# Fitting an Antibody to Ribosomal Protein bS6

A tryptophan, the only one in the target, lies on a β-strand amid glutamates, basic side chains and hydrophobic neighbours. The target is small ribosomal subunit protein bS6 from a candidate division WOR-3 bacterium, and the binder is an antibody Fv. All structures and binding outcomes here are computed, not measured.

Target sequence: MRNYEMVVILDTALADTDRDSLIGKLKNIIEKKGKLQAMEIWGKRELAYEINHRKEGFYVIFNFEAPPETINELKQEIRMNKSYLRELIVRK

Starting antibody: VH: EVQLVESGGGLVQPGGSLRLSCAASGFTVEIYRIHWVRQAPGKGLEWVASISLLLKEISYADSVKGRFTISADTSKNTAYLQMNSLRAEDTAVYYCARESYSDNASSSDNNSIGMAYWGQGTLVTVSS VL: DIQMTQSPSSLSASVGDRVTITCRASQSISNRLAWYQQKPGKAPKLLIYSASSLLSGVPSRFSGSRSGTDFTLTISSLQPEDFATYYCQQIYSSLYTFGQGTKVEIK

Predicted complex (target, then binder):
């Protein structure tokens, strides 16, 4: 079990319900073998650089404890859906 | 537990230089915005500078522009304030603080709640 | 630049009194205002964010409100532990300006 911070940047064109569904999927992956400690909704922000012709993204930060295999599952989920513009996972 | 610890304060002559450190634990400086806020003896709070490595944003108060430089080192999980050309009016306790956000979705816009975590401060005295 | 003007600069009140502190922004800042409490020798403590939302663990006697560019911090029944200096801060712009502070003294 290790402590992580994850930034997920979502497409701002998503409807609120679709965005909440994607956030829920990430929470479920974390809670399967780990524990979500905190989540922060930073909201819509200008991107430091354009991604897929988007100049803005919706930022969500997850603080969690999990075994390393959870990281691979999160990365796989994020790669499967183009509504995720970017992720960054940092070990604390 | 989120903690910030300032260090590097001391006595310095006018025109001198000093570097302050803000060691962070319980979160990473790679992701969270760090602020420097100062308070002259018997005076109010003055925001000085901020850095967000994630958002690639740096800003300074007009009173320190050109003299102070904020930076951060992810390998040490530490933010820094390099202070050059120090003046008597720079005498203050310097705090570092972390910006925070709500855990509830309330809007699609910026959901900052302000500075929820503060260090205990480090004193900088600029005098002859 | 956004200026934040607090009033009064200081006040004295008795335990049990209702205390009101105001902060005026020089331009619209939406609800992007925070209130802090600072006791002597200590770092500031966040009390209220978004003008009116209480941070978890802050006593319910504290409240915040907004009318246009005027913001109010109210302590409904002042307690001995509430003597402190209170600061407003705009978090609307990238300059994060504080008000000059209001010192609250208990008689």
């Amino acid at each position: 079990m290790r402590n992580y911070e994850m930034v997920v940047i979502l497409d701002t064109a998503l409807a609120d319900t679709d965005r909440d569904s994607l956030i829920g999927k990430l929470k479920n992956i974390i809670e399967k073998k780990g524990k979500l400690q905190a989540m922060e909704i930073w909201g819509k922000r200008e991107l430091a650089y354009e991604i897929n012709h988007r100049k803005e993204g919706f930022y969500v930060i997850f603080n969690f404890e999990a075994p390393p295999e959870t990281i691979n599952e999160l990365k796989q989920e994020i790669r499967m859906n183009k509504s995720y513009l970017r992720e960054l996972i940092v070990r604390k | 537990e989120v903690q910030l610890v300032e260090s590097g304060g001391g006595l310095v002559q006018p025109g001198g230089s000093l570097r302050l450190s803000c060691a962070a634990s319980g979160f990473t400086v790679e992701i969270y915005r760090i602020h420097w806020v100062r308070q002259a003896p018997g005076k109010g709070l003055e925001w000085v500078a901020s850095i967000s490595l994630l958002l690639k944003e740096i800003s300074y108060a007009d009173s320190v522009k050109g003299r102070f430089t904020i930076s951060a080192d992810t390998s040490k999980n530490t933010a820094y304030l390099q202070m050059n050309s120090l003046r008597a009016e720079d005498t203050a306790v310097y705090y570092c603080a972390r910006e925070s956000y709500s855990d509830n979705a309330s809007s699609s816009d910026n959901n900052s709640i302000g500075m929820a975590y503060w260090g205990q401060g480090t004193l900088v005295t600029v005098s002859s | 630049d956004i200026q934040m003007t607090q009033s009064p600069s200081s006040l004295s009140a008795s335990v049990g009194d209702r205390v009101t502190i105001t902060c005026r922004a020089s331009q619209s800042i939406s609800n992007r205002l925070a209130w802090y409490q600072q006791k002597p020798g200590k770092a500031p403590k966040l009390l209220i964010y978004s003008a009116s939302s209480l941070l978890s663990g802050v006593p319910s006697r504290f409240s915040g409100s907004r009318s246009g560019t005027d913001f109010t911090l109210t302590i409904s029944s002042l307690q001995p532990e509430d003597f402190a200096t209170y600061y407003c801060q705009q978090i609307y712009s990238s300059l994060y300006t504080f008000g000059q502070g209001t010192k609250v003294e208990i008689k």

Numbering runs sequentially along each chain, not by an antibody scheme. No light-chain contacts appear in the starting model, and every substitution is in the heavy chain. Each step is compared with the parent sequence, the best design so far.

## Step 1: S107G

Heavy-chain Ser107, in CDR-H3, grazes target Phe58. Replacing it with glycine seems not to matter for predicted binding, and the parent stays. Glycine only brushes target Arg19, so the serine side chain probably contributes little.

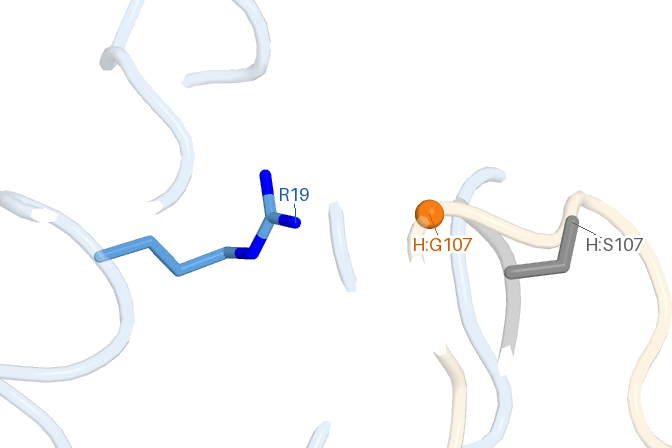
S107G beside target Arg19, with the old side chain gray, the new one orange and target residues blue. The close-ups each come from a single predicted structure, whose polar contacts are dashed; the discussion ignores those that don't recur across predictions.

## Step 2: S102Y

Heavy-chain Ser102, also in CDR-H3, forms a backbone-to-backbone hydrogen bond with target Ile41. The tyrosine variant and the parent are predicted to bind about equally, so the parent stays. The backbone bond survives, although heavy-chain Tyr101 loses hydrogen bonds to target Glu40 and Arg45.

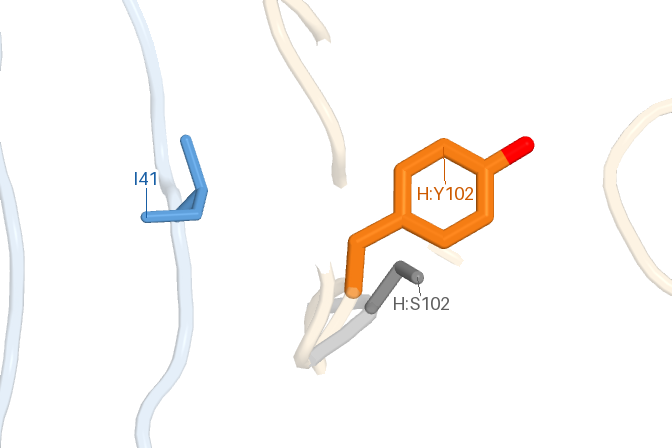
S102Y with target Ile41.

## Step 3: S102R

The same serine, bonded to target Ile41, now becomes arginine. The computed outcome is essentially no change, and serine is retained. The bond again persists, suggesting that this position works through its main chain and tolerates quite different side chains.

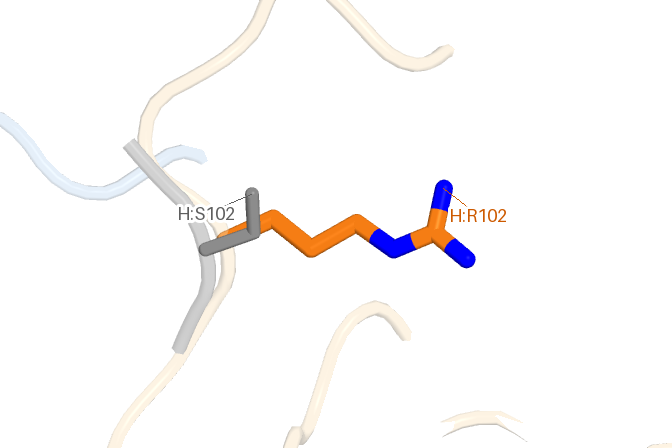
S102R, with no target residue close enough to draw.

## Step 4: Y32L

Heavy-chain Tyr32, in CDR-H1, packs against target Glu5, Glu40 and Trp42 and hydrogen-bonds to Glu40 and Asn63. The sequence containing leucine is predicted to bind far more loosely and is dropped. Leucine scarcely reaches target Glu5, Glu40 and Ile61. Shorter and nonpolar, it apparently replaces neither the ring's packing nor the hydroxyl's bonds.

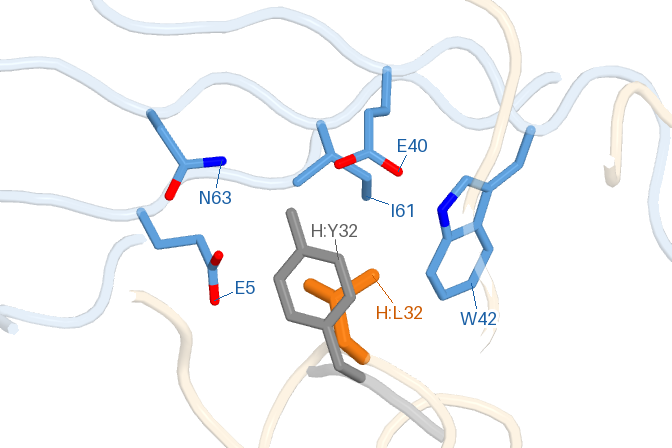
Y32L among target Glu5, Glu40, Trp42, Ile61 and Asn63.

## Step 5: T28D

Heavy-chain Thr28, in CDR-H1, hydrogen-bonds to target Glu5 through both backbone and side chain, and rests against Val90 and Lys92. The aspartate variant is expected to lose much affinity and is set aside. No reliable bound arrangement emerges. Plausibly, trading a hydroxyl donor for a carboxylate both removes a bond and repels the glutamate.

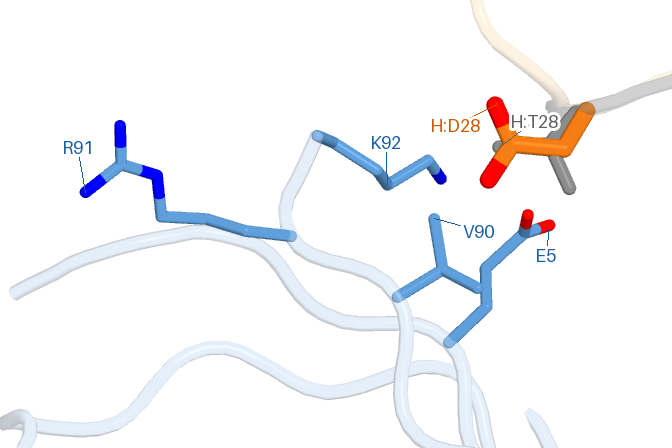
T28D near target Glu5, Val90, Arg91 and Lys92.

## Step 6: S108F

Heavy-chain Ser108, in CDR-H3, shares a backbone hydrogen bond with target Lys44. Phenylalanine here seems to help predicted binding, and the variant becomes the parent. The backbone bond remains, while the ring settles against target Thr12, Arg19, Lys44 and Phe58. Arginine and lysine have long hydrocarbon stems, so the gain probably comes from covering nonpolar surface that serine cannot reach.

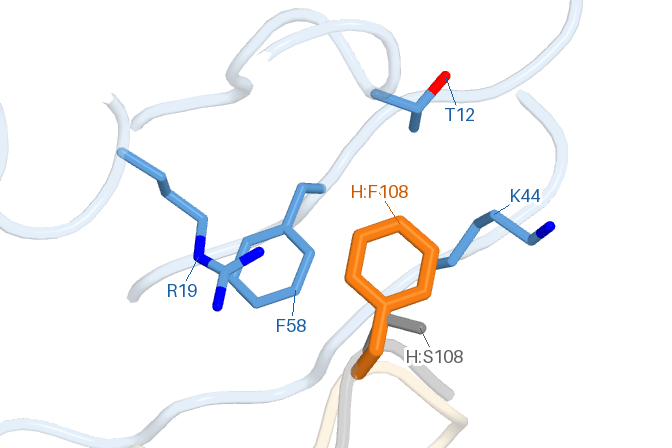
S108F with target Thr12, Arg19, Lys44 and Phe58.

## Step 7: T28K + A105D

Heavy-chain Thr28 bonds to target Glu5, while heavy-chain Ala105, in CDR-H3, lightly touches target Ile41. With lysine and aspartate in their places, the variant is predicted to bind far more weakly than the parent, which stays. The model cannot place it with confidence. Lysine might seem a natural partner for glutamate, but this pairing does not reveal its separate effect.

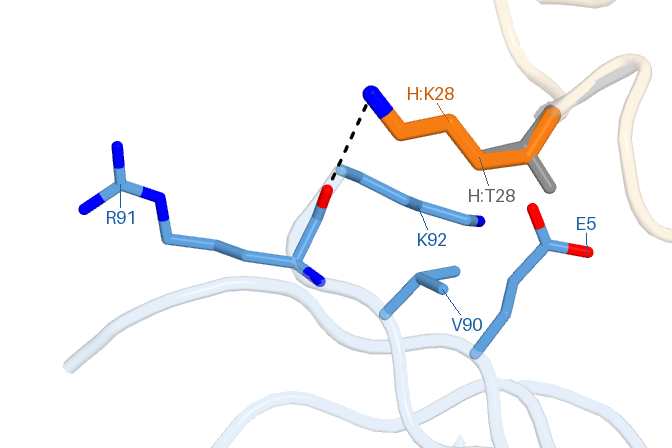
T28K near target Glu5, Val90, Arg91 and Lys92.

## Step 8: Y32K

Lysine replaces heavy-chain Tyr32, which lies against target Trp42 and bonds to Glu40 and Asn63. The predicted outcome is a decline, and tyrosine stays. Lysine forms salt bridges with target Glu5 and Glu40 and still packs on Trp42. The loss is milder than with leucine, suggesting that charge pairing partly compensates for the missing tyrosine.

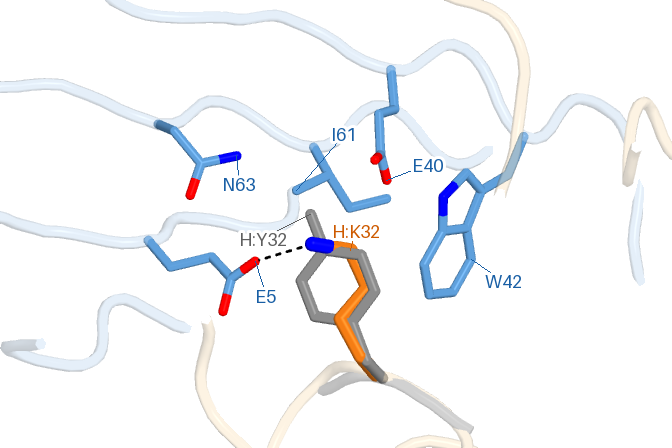
Y32K among target Glu5, Glu40, Trp42, Ile61 and Asn63.

## Step 9: G26L + S102T

Heavy-chain Gly26, in CDR-H1, skims target Glu5 and Lys92, and heavy-chain Ser102 now only skims Glu40 and Ile41. The sequence containing both substitutions is predicted to bind more tightly and becomes the parent. Leucine keeps the same faint contacts, and threonine adds only a light touch on target Met39. The contacts do not explain the gain, and neither substitution can be credited alone.

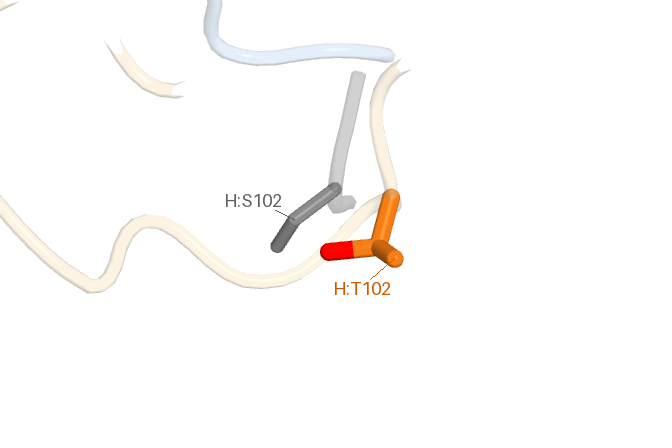
S102T, with no target residue near enough to show.

## Step 10: F27Y

Heavy-chain Phe27, in CDR-H1, makes only glancing contact with target Glu5 and Lys92. The tyrosine variant is expected to lose a great deal of affinity and is discarded. It yields no dependable complex, and such slight contacts do not explain why. Phenylalanine here often supports the CDR-H1 fold, which an added hydroxyl might disturb.

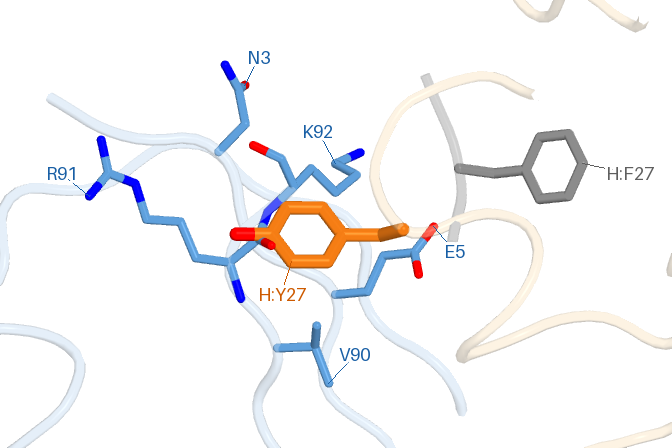
F27Y laid onto the earlier design's pose, near target Asn3, Glu5, Val90, Arg91 and Lys92.

## Step 11: A105D

Heavy-chain Ala105 packs against target Ile41 in the current parent. Aspartate, now introduced alone, seems to hurt predicted binding severely, so alanine stays. The new residue hardly touches the isoleucine, probably because a carboxylate prefers water to a hydrocarbon neighbour. This substitution could account for the loss in step 7, leaving T28K unresolved.

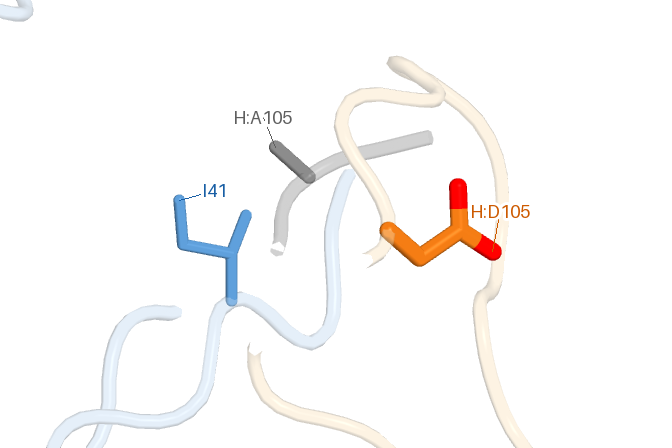
A105D beside target Ile41.

## Step 12: Y32R + N110Y

Heavy-chain Tyr32 contacts target Glu5, Glu40, Trp42 and Asn63, while heavy-chain Asn110, in CDR-H3, packs against and hydrogen-bonds to target Arg45. The double variant is predicted to bind more weakly than the parent and is not kept.

Arginine forms salt bridges with both glutamates and bonds to Asn63, but no longer packs on Trp42. The new tyrosine lies against Arg45 without hydrogen-bonding to it, and gains a backbone bond to target Lys44. Nearby, heavy-chain Phe108 loses some packing and heavy-chain Asp109 loses a salt bridge to Lys44. Either substitution could be responsible.

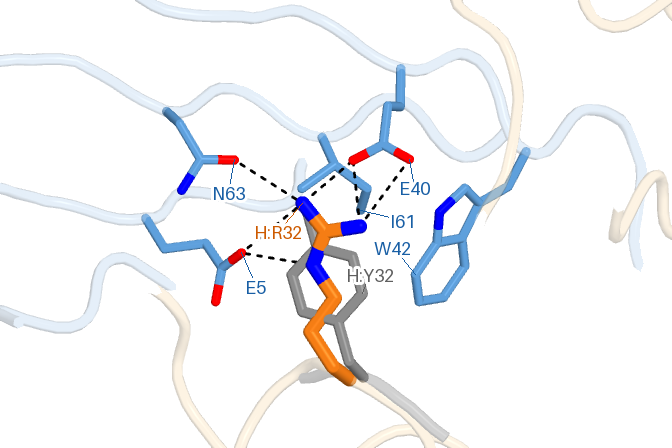
Y32R among target Glu5, Glu40, Trp42, Ile61 and Asn63.

## Step 13: L55Y + N110E

Heavy-chain Leu55, in CDR-H2, rests on target Tyr59, and heavy-chain Asn110 bonds to target Arg45. They become tyrosine and glutamate. The computed outcome is a steep decline, and the parent stands. Without a trustworthy bound model or either single variant, the cause cannot be assigned.

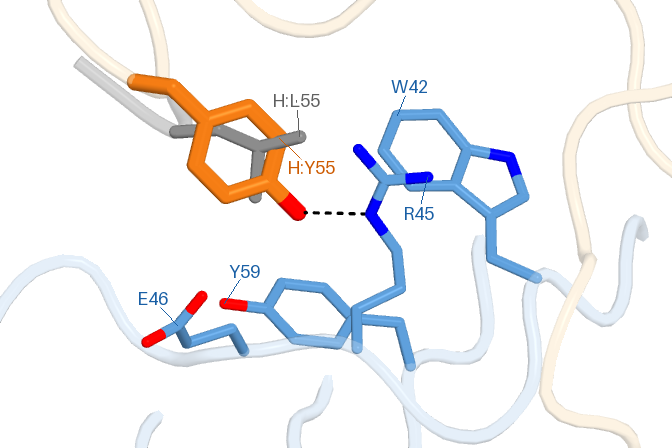
L55Y near target Trp42, Arg45, Glu46 and Tyr59.

## Step 14: L54V

Heavy-chain Leu54, in CDR-H2, packs against target Val7, Trp42 and Tyr59. The sequence containing valine is predicted to bind more loosely, so leucine stays. Valine still meets Val7 and Trp42 but loses Tyr59. One carbon shorter, it appears unable to span this hydrophobic patch.

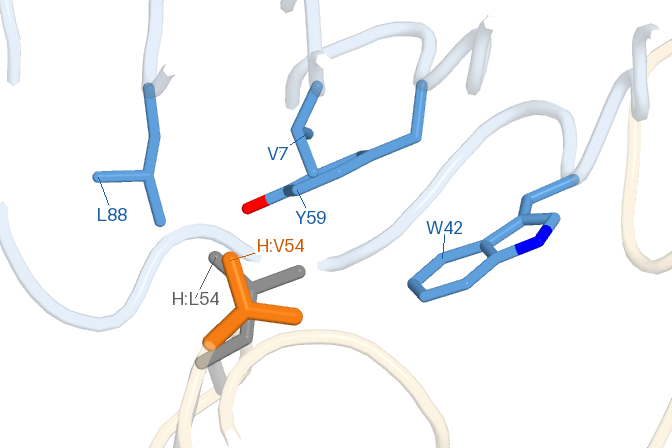
L54V with target Val7, Trp42, Tyr59 and Leu88.

## Step 15: L55F

Heavy-chain Leu55, resting on target Tyr59, becomes phenylalanine. The variant is expected to gain affinity and becomes the parent. The ring packs against target Trp42 and Arg45 as well as Tyr59, and heavy-chain Lys56 picks up target Tyr49. This broader packing probably outweighs the loss of a salt bridge between heavy-chain Arg98 and target Glu40. Ring size alone therefore seems an unlikely cause of the decline in step 13, where the tyrosine hydroxyl and N110E remain candidates.

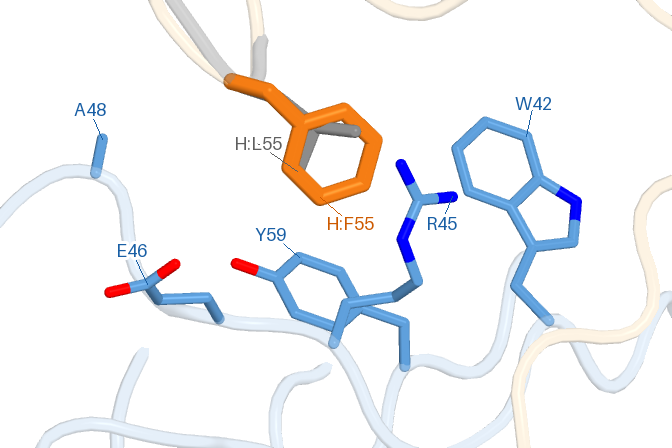
L55F with target Trp42, Arg45, Glu46, Ala48 and Tyr59.

## Step 16: Y32F

Heavy-chain Tyr32 packs against target Glu5, Glu40 and Trp42 and hydrogen-bonds to Glu40. Removing its hydroxyl seems to hurt predicted binding greatly, and the parent is retained. Phenylalanine preserves the packing and adds target Ile61, but cannot make the hydrogen bond. Although other contacts shift too, the pattern suggests that this acidic spot needs a polar partner: both nonpolar replacements bring large losses, whereas the positively charged variants lose less.

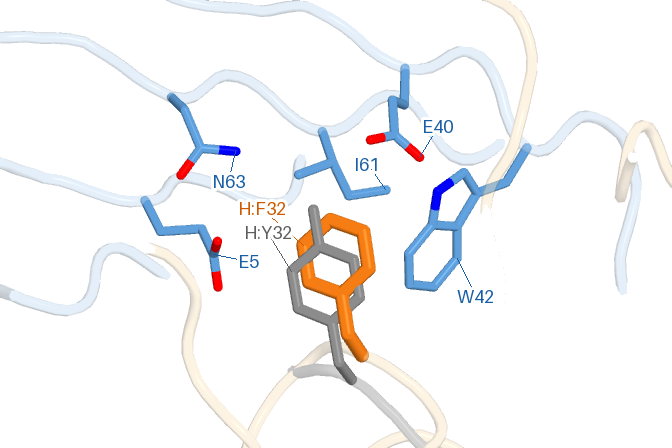
Y32F among target Glu5, Glu40, Trp42, Ile61 and Asn63.

## Step 17: Y101D

Heavy-chain Tyr101, in CDR-H3, lies against target Glu40 and Trp42 and hydrogen-bonds to Arg45. The aspartate variant is predicted to bind far more weakly than the parent and is dropped. No credible complex is obtained. Aspartate presumably forfeits the ring's packing while bringing negative charge close to Glu40.

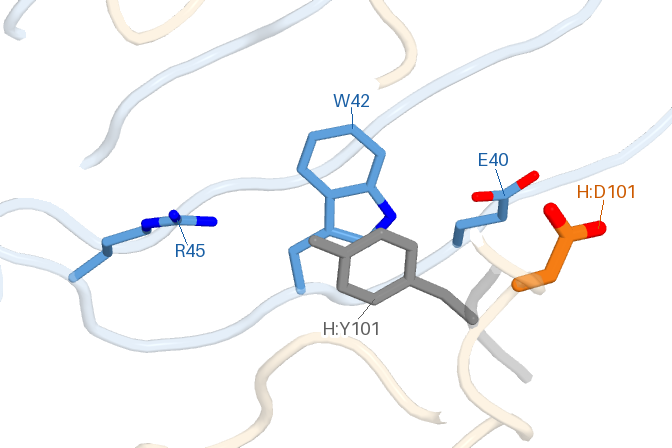
Y101D near target Glu40, Trp42 and Arg45.

## What the target asks of a binder

The best design comes from step 15 and carries heavy-chain G26L + L55F + S102T + S108F. Its interface is modelled confidently, and its predicted binding is far better than that of the starting antibody.

Final antibody: VH: EVQLVESGGGLVQPGGSLRLSCAASLFTVEIYRIHWVRQAPGKGLEWVASISLLFKEISYADSVKGRFTISADTSKNTAYLQMNSLRAEDTAVYYCARESYTDNASSFDNNSIGMAYWGQGTLVTVSS VL: DIQMTQSPSSLSASVGDRVTITCRASQSISNRLAWYQQKPGKAPKLLIYSASSLLSGVPSRFSGSRSGTDFTLTISSLQPEDFATYYCQQIYSSLYTFGQGTKVEIK

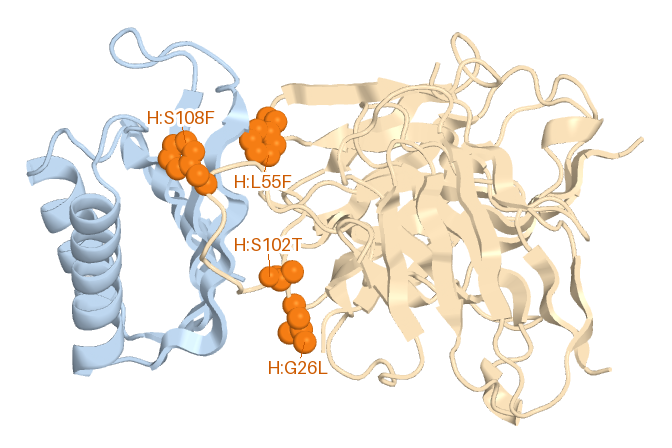
The final complex, with the target pale blue, the binder pale orange and side chains that differ from the start as orange spheres.

The predictions favor surrounding target Trp42 with hydrophobic and aromatic side chains. Heavy-chain Ile31, Tyr32, Leu54, Phe55 and Tyr101 all pack against it, with leucine at 54 and phenylalanine at 55 also reaching target Tyr59. Heavy-chain Phe108 covers a neighbouring patch around target Phe58.

At target Glu5 and Glu40, they favor neutral hydroxyl donors, supplied by heavy-chain Thr28 and Tyr32. Even salt bridges from position 32 do not match tyrosine's combination of ring and hydroxyl. Heavy-chain positions 102 and 107 appear more forgiving, while Leu26 and Thr102 are supported only as a pair.

In the heavy chain, the predictions argue against aspartate at 28, 101 or 105, shortening Leu54, adding a hydroxyl to Phe27 and removing the hydroxyl from Tyr32.